# A nanobody on the helical face and acidic edge of a GNAT-domain protein

## The covered surface

The binder, a nanobody (VHH), covered a surface with two characters. One part was helical, lined with small and greasy side chains and fringed by positive charges. The other, formed by strands and loops, was largely acidic. The target was a GNAT (acetyltransferase) domain-containing protein from Pseudovibrio; enzymes of this family typically transfer an acetyl group from acetyl-CoA to an acceptor. Structures and binding effects alike were computed with a structure-prediction model, and nothing was measured.

Target sequence: MVVPIFRVAKVDDVSALLALEAHYMAELEPKNFERWRAAKATHRKRIEMMLIRTFVAEMADEIVGYCYWGLHKEKAHIFNMYVHADFRRYGLAKCLLERTEEDILKKGFSLWTFCPLSTQPAKVFIEQLGYQLQRDDGEHMHMVKERAG

Starting binder sequence: QVQLVESGGGLVQAGGSLRLACIASGRTFLLVHMAWFRQAPGKEREFVAAILWDEGSTYYGESVKGRFTISRDNAKNTVYLQMNRLKPEDTAVYFCAANNRFSRRPDRPDKYQFWGQGTQVTVSS

Predicted structure:
């Protein structure tokens, strides 16, 4: 059995991260996939710029999931989290989110948002991790989490 | 759910050229690494070349670097291996493979989930 490794992303991960983002788009935002693909160079540059706030899950030398955060309107925000479909039964999403939250806290933020796609299984899972639903616009849930620092 | 069919193998004299093709079927061609591996009788499977999804980076085994070129045509769902300056040592069954997990180790056969049936390449002196 291969033990997952969780770590901050590094420059050698950029091609794998771009490929995982393509999987996210094809699976979860298929109506936007061609527009995303047409802007692939821009997404590669964004990935490169965000590496220090990107966390990856690695199994058997494969990058199989990611989560990344940054500032949105001067507030901490988790921009996306994704685990490859073949690896979803290993608890990787929870661990990725926790590592990302640890970094947010370390950087001095005690309140952050996360806007995942609006599905019932995602809602149940993320609320169990301490997030509170603020609103649901039909495509995304707008969620918030606060930890006393 | 990805099916791979190779073509273009055959008999060629040393110094000659062949072009192999691997046609992929399935809805996820743009989402996979594609690679060629080869296996001579009694030998372990050897990495030949890989191309990352879409128009990604290419990688080559040391024994073929400079002589072989991998490319992909996304409109035709096809990966090509152009083999130039062929040597008798290149004689093998050539397999097309696909990996939908985006490994950083494109040279490892255990990272590929989908395999073609193989096409024979024979290089005579």

Residues were numbered sequentially along each chain, not by an antibody scheme. In the starting model, binder Leu30 and Leu31 of CDR1 and Trp53 of CDR2 lay against the target's helices, near Ala22, His23 and Trp36. Binder Asp54 paired with target Arg37 and Lys40. In CDR3, binder Phe102 sat near target Ala19 and His23, while Arg101, Arg104 and Lys111 faced target acids, among them Asp86, Glu58 and Glu62. This design was the first baseline.

## The helical patch around Ala16 and His23

Trial 1 combined L31T, R101M and K111Y, and the modelled interaction got weaker, so the baseline stayed. Binder Leu31 had rested among target Ala22, His23, Ala26 and Phe33, Arg101 had paired with Asp86, and the Lys111 side chain had paired with Glu62 and hydrogen-bonded to the backbone of Ala60. The new contacts could not be modelled reliably. Losing two positive charges opposite acids may have contributed, but the substitutions were not separated.

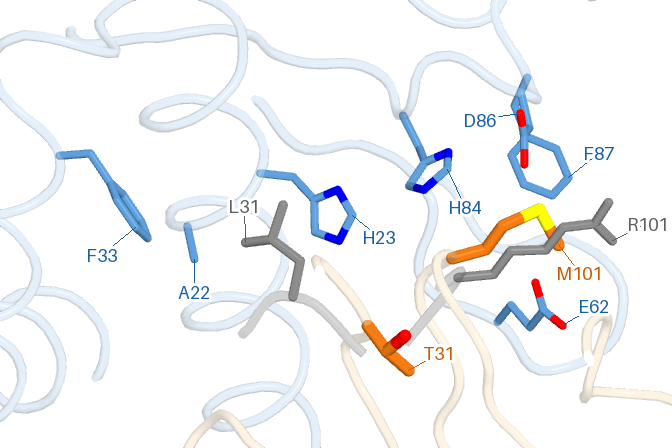
Close-up of L31T and R101M laid onto the earlier design's pose, with old side chains gray, new ones orange, and target residues including His23, Glu62 and Asp86 blue. Throughout, dashed lines are the polar contacts of just the one model drawn; the text follows the consensus of the predictions, so the two can differ.

Trial 2 tested F102Y, which was favored by the calculation and became the new baseline. Binder Phe102 had touched target Ala19, Leu20 and His23; Tyr102 instead met Ala16, and its backbone hydrogen-bonded to that of Ile63. The whole pose shifted: Phe29 reached target Phe33 and Glu55 hydrogen-bonded to Ser15, while Leu31 lost its bond to His23. The gain may therefore have come from the rearrangement, since no hydrogen bond from the new hydroxyl was modelled.

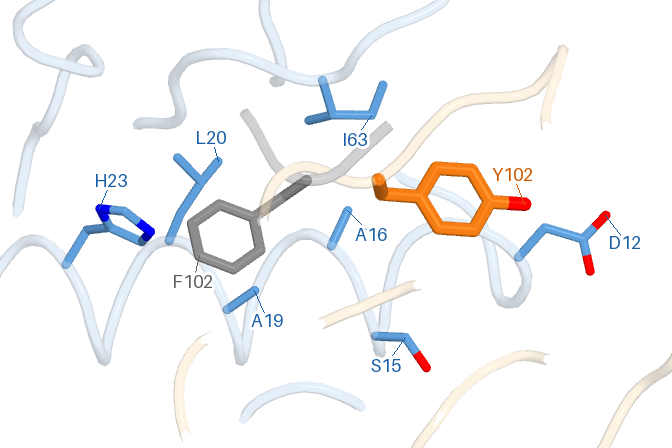
Close-up of F102Y with target residues including Ser15, Ala16, His23 and Ile63.

Trial 3 made the substitution L30F, which was disfavored by the calculation and not carried forward. Binder Leu30 had nestled against target Ala22 and His23. Phe30 kept His23 but exchanged Ala22 for Ala26. The bulkier aromatic ring was perhaps a poorer match for this patch of small side chains.

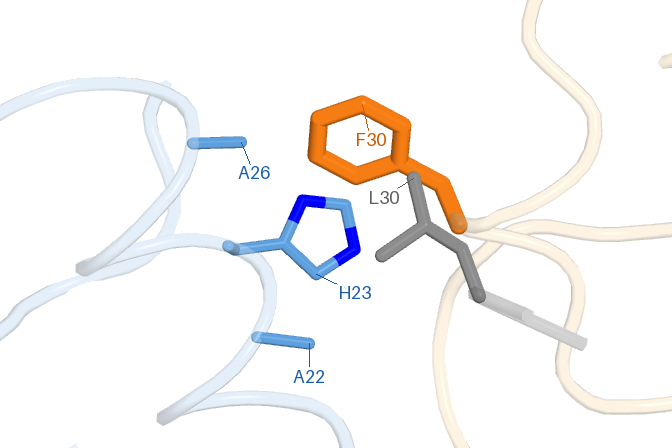
Close-up of L30F with target residues Ala22, His23 and Ala26.

## The acidic edge and Phe33

Trial 4 replaced a CDR3 arginine through R105N, and the prediction was essentially unchanged; the baseline was kept. Binder Arg105 had lain against target Asp61, and Asn105 hydrogen-bonded to the same residue. Neighboring Arg104 also gained a salt bridge with target Asp13. Asparagine's polarity probably sufficed here, making a full positive charge dispensable.

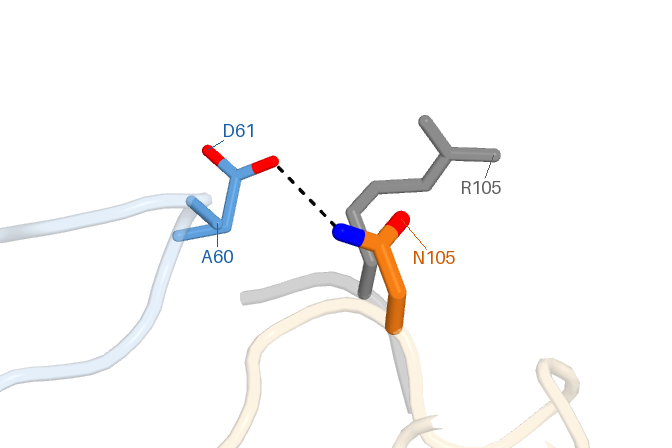
Close-up of R105N with target residues Ala60 and Asp61.

Trial 5 brought together F29W, S103G and R104N, a set predicted to be severely damaging, and it was dropped. In the baseline, binder Phe29 touched target Phe33 and Ser103 made only slight contact with Asp61 and Glu62. Arg104 paired with Glu58 and Asp61 despite lying near the like-charged Arg7 and Lys10. The variant's contacts were too uncertain to interpret. Removing the charge at position 104 may have hurt, but the trial could not assign blame.

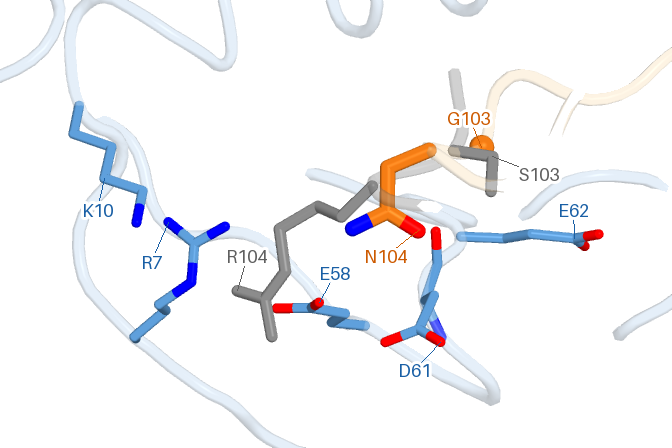
Close-up of R104N and S103G with target residues including Arg7, Glu58, Asp61 and Glu62.

Trial 6 introduced F29S, and the modelled interaction got stronger, so this design became the baseline. Binder Phe29 had met target Phe33; Ser29 touched both Phe33 and Arg37. Elsewhere Leu30 gained contact with Ala26 and Arg104 paired with Asp13, although Lys111 lost some contact with Glu62. A small polar side chain was evidently accommodated beside Arg37, but these contacts explain the gain only in part.

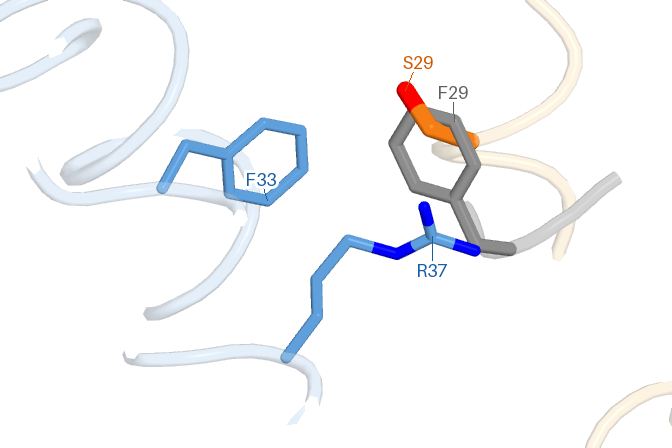
Close-up of F29S with target residues Phe33 and Arg37.

Trial 7 reversed an earlier change with Y102F, and the calculation saw no real difference; the tyrosine stayed in the baseline. Both aromatic side chains rested on target Ser15 and Ala16. The ring, rather than the hydroxyl, probably supplied most of what mattered at this position.

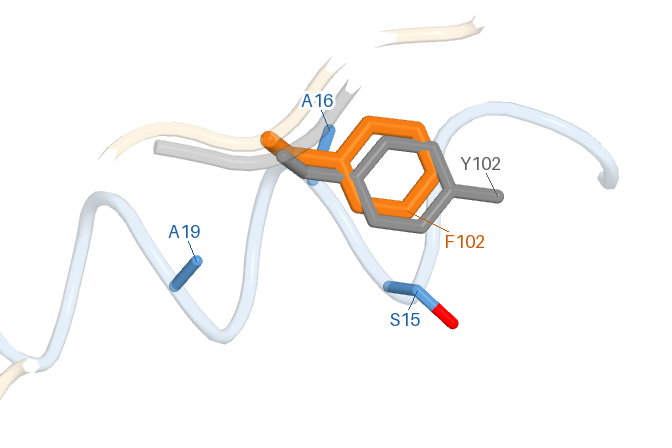
Close-up of Y102F with target residues Ser15, Ala16 and Ala19.

Trial 8 examined R104K, which was predicted to be tolerated without gain, and the baseline again stood. Binder Arg104 had paired with target Asp13 and Glu58. Lys104 kept the Glu58 salt bridge, lost the one with Asp13, and formed a backbone-to-backbone hydrogen bond with Asp61. Binder Arg108 also gained a salt bridge with Asp61. The like charge of target Arg7 remained close in both versions. Preserving the positive charge likely explains the neutral result.

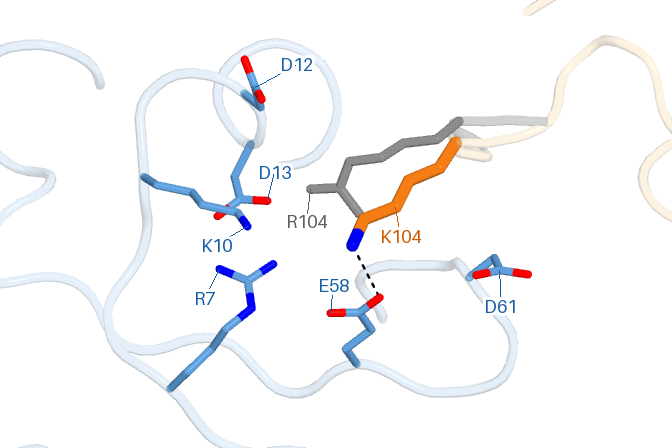
Close-up of R104K with target residues including Arg7, Asp13, Glu58 and Asp61.

## Lys40, Leu18 and the His84 loop

Trial 9 joined D54M, N99T and R104K, a combination predicted to be advantageous, and it became the new baseline. Binder Asp54 had formed a salt bridge with target Lys40; Met54 lay against Leu18 while its backbone hydrogen-bonded to Lys40. Residue 99 had no steady target contact before or after. Lys104 again paired with Glu58. Around them, binder Glu55 gained contact with Leu18, and the backbones of Leu30 and Asn100 bonded to His23 and His84, while Ser29 lost its contacts with Phe33 and Arg37. Because R104K alone had been neutral, the gain probably depended on D54M, N99T or the combination.

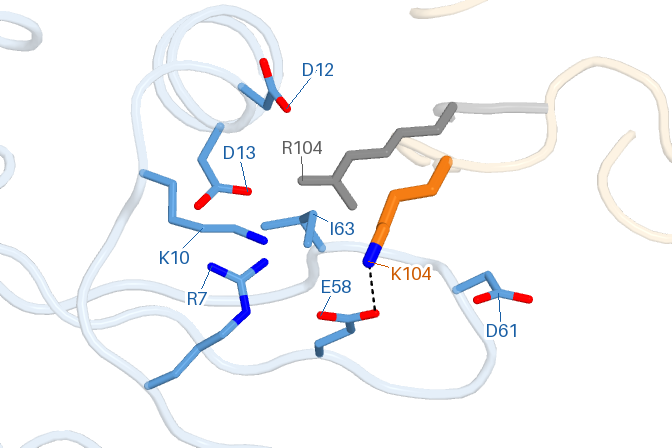
Close-up of R104K in the combined variant, with target residues including Arg7, Glu58, Asp61 and Ile63.

Trial 10 grouped L30I, E55Y and R101K, which together were predicted to be strongly damaging, and the baseline was retained. Ile30 kept its backbone hydrogen bond to target His23 but lost contact with Ala26. Binder Glu55 had hydrogen-bonded to Ser15 and paired with Arg44; Tyr55 only rested against Leu18 and Arg44. Lys101 preserved the salt bridge with Asp86 with slightly less contact around it. Loss of the negative charge facing Arg44 is a plausible contributor, though the substitutions were not isolated.

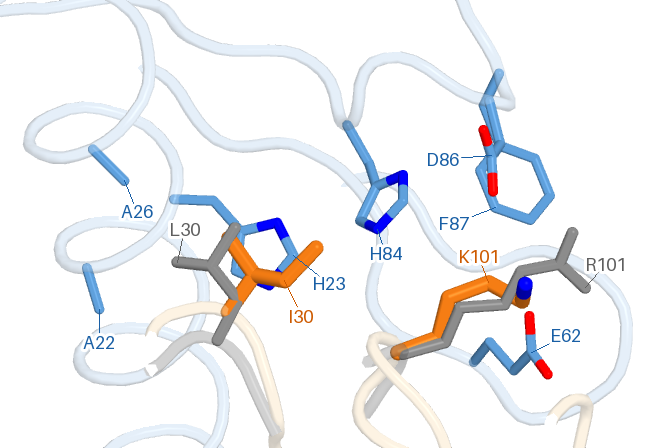
Close-up of R101K and L30I with target residues including His23, Ala26, Asp86 and Phe87.

Trial 11 changed one residue, N100R, and the modelled interaction became much weaker; the asparagine was kept. The binder's backbone still hydrogen-bonded to target His23 and His84. What disappeared was the side chain's contact with His23 and a further hydrogen bond to His84. The large, charged arginine apparently could not stand in for the compact, neutral asparagine.

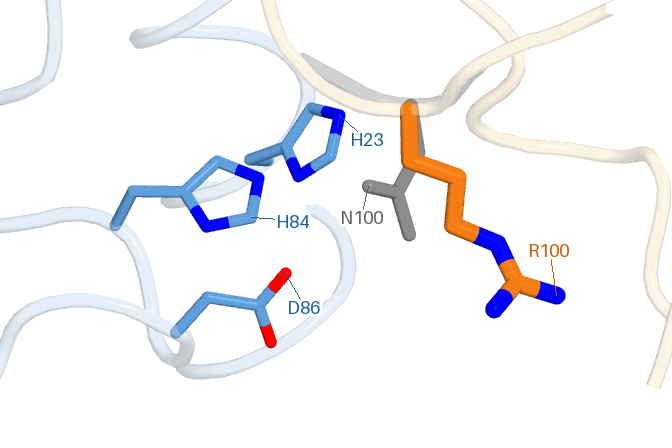
Close-up of N100R with target residues His23, His84 and Asp86.

## The centre of CDR3

Trial 12 tried K104Y, which was strongly disfavored by the calculation, leaving the baseline in place. Binder Lys104 had paired with target Glu58; Tyr104 lost that salt bridge, although it hydrogen-bonded to Asp13 and touched Ile63. The backbone bond to Asp61 survived, but neighboring Tyr102 lost its own to Ile63. An uncharged side chain was probably a poor substitute for lysine in such acidic surroundings.

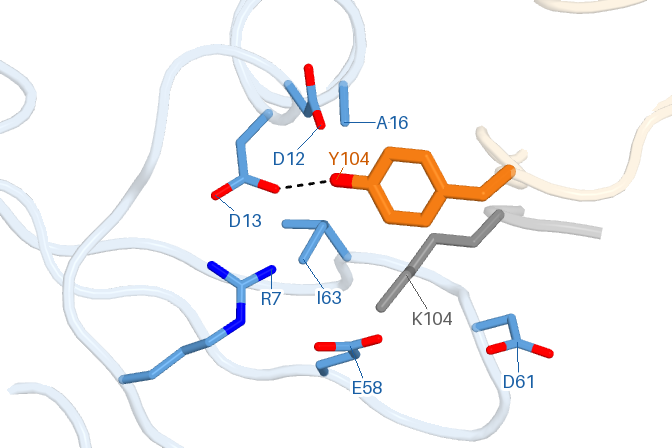
Close-up of K104Y with target residues including Asp13, Glu58, Asp61 and Ile63.

Trial 13 put R101N, S103Y and K104R into one variant, and a large loss was predicted; it was not carried forward. Binder Arg101 had paired with target Asp86, Ser103 had lightly met Asp61 and Glu62, and Lys104 had paired with Glu58. None of the replacements could be placed dependably. Arginine and lysine had already proved interchangeable at 104 in an earlier baseline, so suspicion falls more on R101N or S103Y, without proof.

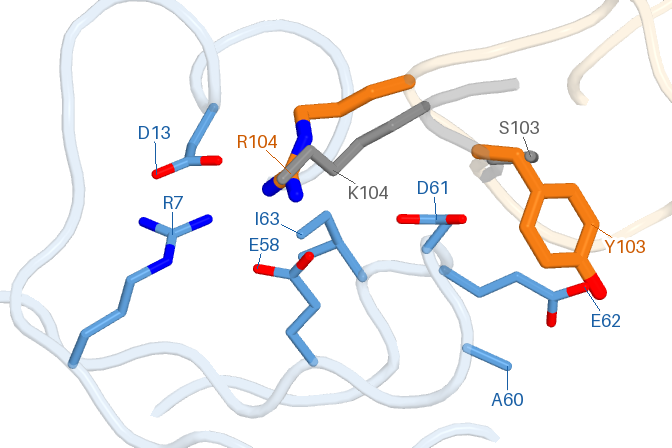
Close-up of K104R and S103Y laid onto the earlier design's pose, with target residues including Glu58, Asp61 and Glu62.

Trial 14 trimmed a small side chain with S103A, and this was predicted to be highly damaging, so the serine remained. Binder Ser103 had made only light contact with target Asp61 and Glu62, and Ala103 had no steady contact. Tyr102 also lost its backbone bond to, and contact with, Ile63, and Arg101 lost some contact with Asp86. Loss of the polar hydroxyl beside two acids may have mattered, but the contacts do not fully account for so large an effect.

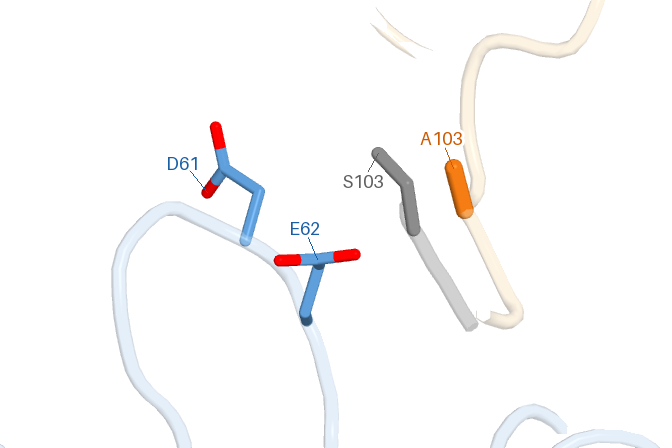
Close-up of S103A with target residues Asp61 and Glu62.

Trial 15 revisited Y102F in the newer baseline, and the prediction again barely moved; tyrosine was retained. Phe102 kept its contacts with target Ser15 and Ala16 and its backbone bond to Ile63, losing only side-chain contact with Ile63. As before, an aromatic ring seemed to be enough.

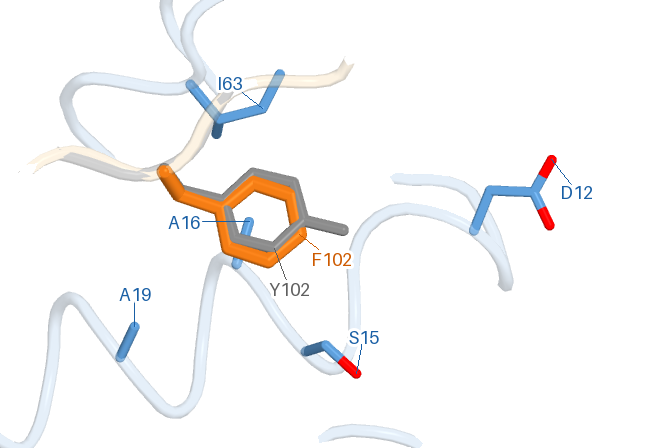
Close-up of Y102F with target residues including Ser15, Ala16 and Ile63.

Trial 16 assembled S29Q, L30Q and K104Y, and the modelled interaction weakened greatly, so the baseline stood. Gln29 and Gln30 had no steady target contact, whereas Leu30 had held His23 and Ala26. The pose shifted, moving Tyr104 onto Ser15, Ala16 and Ala19 and away from Glu58. Binder Met54 lost Leu18, and Val32 lost Ala19. K104Y had been damaging alone and probably contributed here; the glutamines' share is unknown.

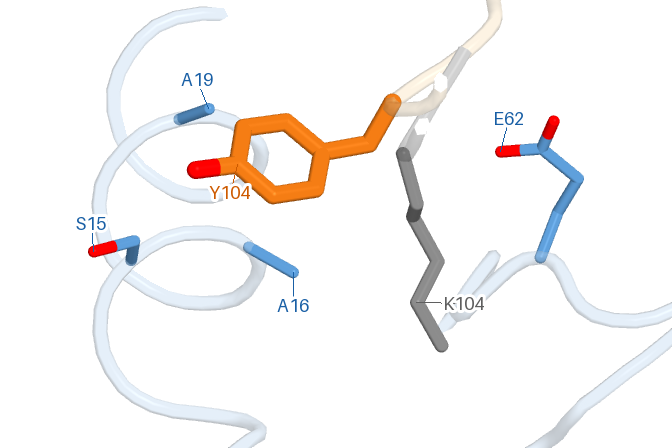
Close-up of K104Y, with the old binder laid onto the new pose and target residues Ser15, Ala16, Ala19 and Glu62.

Trial 17 returned to the same serine with S103G, which was heavily disfavored, and the baseline did not change. Gly103 still lay lightly against target Asp61 and Glu62, yet Tyr102 again lost its backbone bond to, and contact with, Ile63. The missing hydroxyl is a possible cause, as with alanine, though the direct contacts scarcely changed.

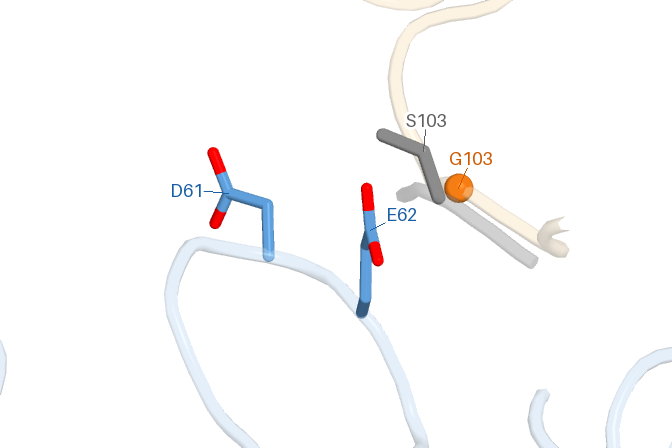
Close-up of S103G with target residues Asp61 and Glu62.

## CDR2 beside Lys40

Trial 18 restored the original acid through M54D, and the modelled interaction got weaker, so methionine was kept. Asp54 regained the salt bridge with target Lys40 but lost Met54's contact with Leu18 and its backbone bond to Lys40. Binder Glu55 also lost Leu18. The greasy methionine apparently suited Leu18 better than the charge suited Lys40, which suggests that D54M had contributed to the gain in trial 9.

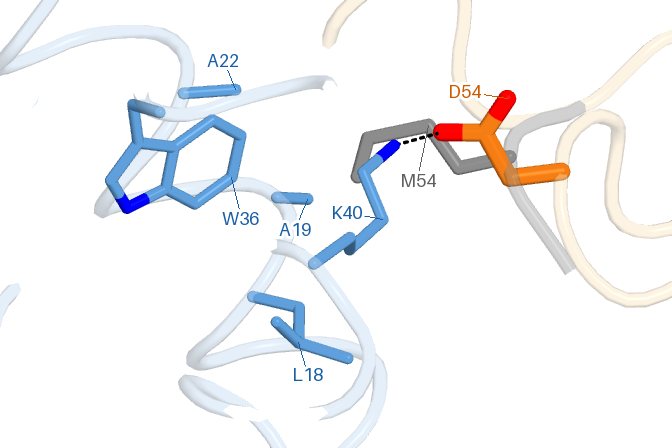
Close-up of M54D with target residues including Leu18, Trp36 and Lys40.

## The final complex

The overall best was the design from trial 9, predicted to bind far more favorably than the start. It carried F29S, D54M, N99T, F102Y and R104K.

Final binder sequence: QVQLVESGGGLVQAGGSLRLACIASGRTSLLVHMAWFRQAPGKEREFVAAILWMEGSTYYGESVKGRFTISRDNAKNTVYLQMNRLKPEDTAVYFCAATNRYSKRPDRPDKYQFWGQGTQVTVSS

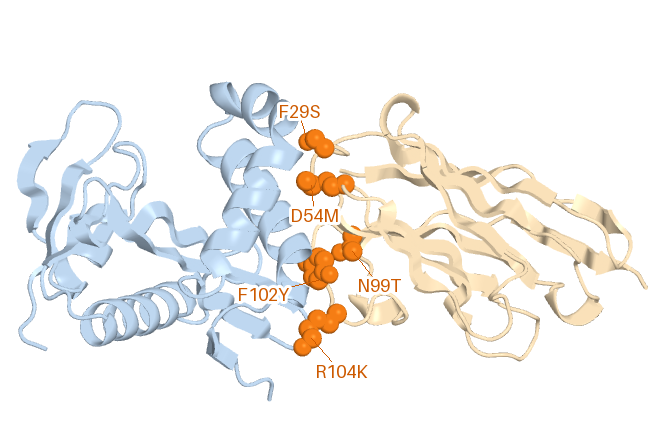
The whole final complex, target pale blue and binder pale orange, with side chains that differ from the start shown as orange spheres.

## What this surface asks of a binder

On the helical side, the predictions favored leucine at binder position 30, against target His23 and Ala26, over phenylalanine; isoleucine and glutamine appeared only in damaging combinations. They favored serine over phenylalanine at 29, and methionine over aspartate at 54, beside Leu18. An aromatic residue suited 102, where tyrosine and phenylalanine were equivalent in the later baselines. Glutamate at 55 matched Ser15 and Arg44, but its importance was never isolated.

On the acidic side, the predictions favored a positive charge at 104, as either arginine or lysine, and disfavored tyrosine. They strongly favored asparagine at 100 over arginine, and serine at 103 over alanine or glycine, for reasons the contacts only partly show. Position 105 accepted arginine or asparagine. Arg101 and Lys111 faced Asp86 and Glu62 suitably, but their replacements were tested only in combinations, as was N99T. Overall, the predictions advise against bulk at position 30, against giving up the charge at 104, and against altering Asn100 or Ser103 even where direct contact looks slight.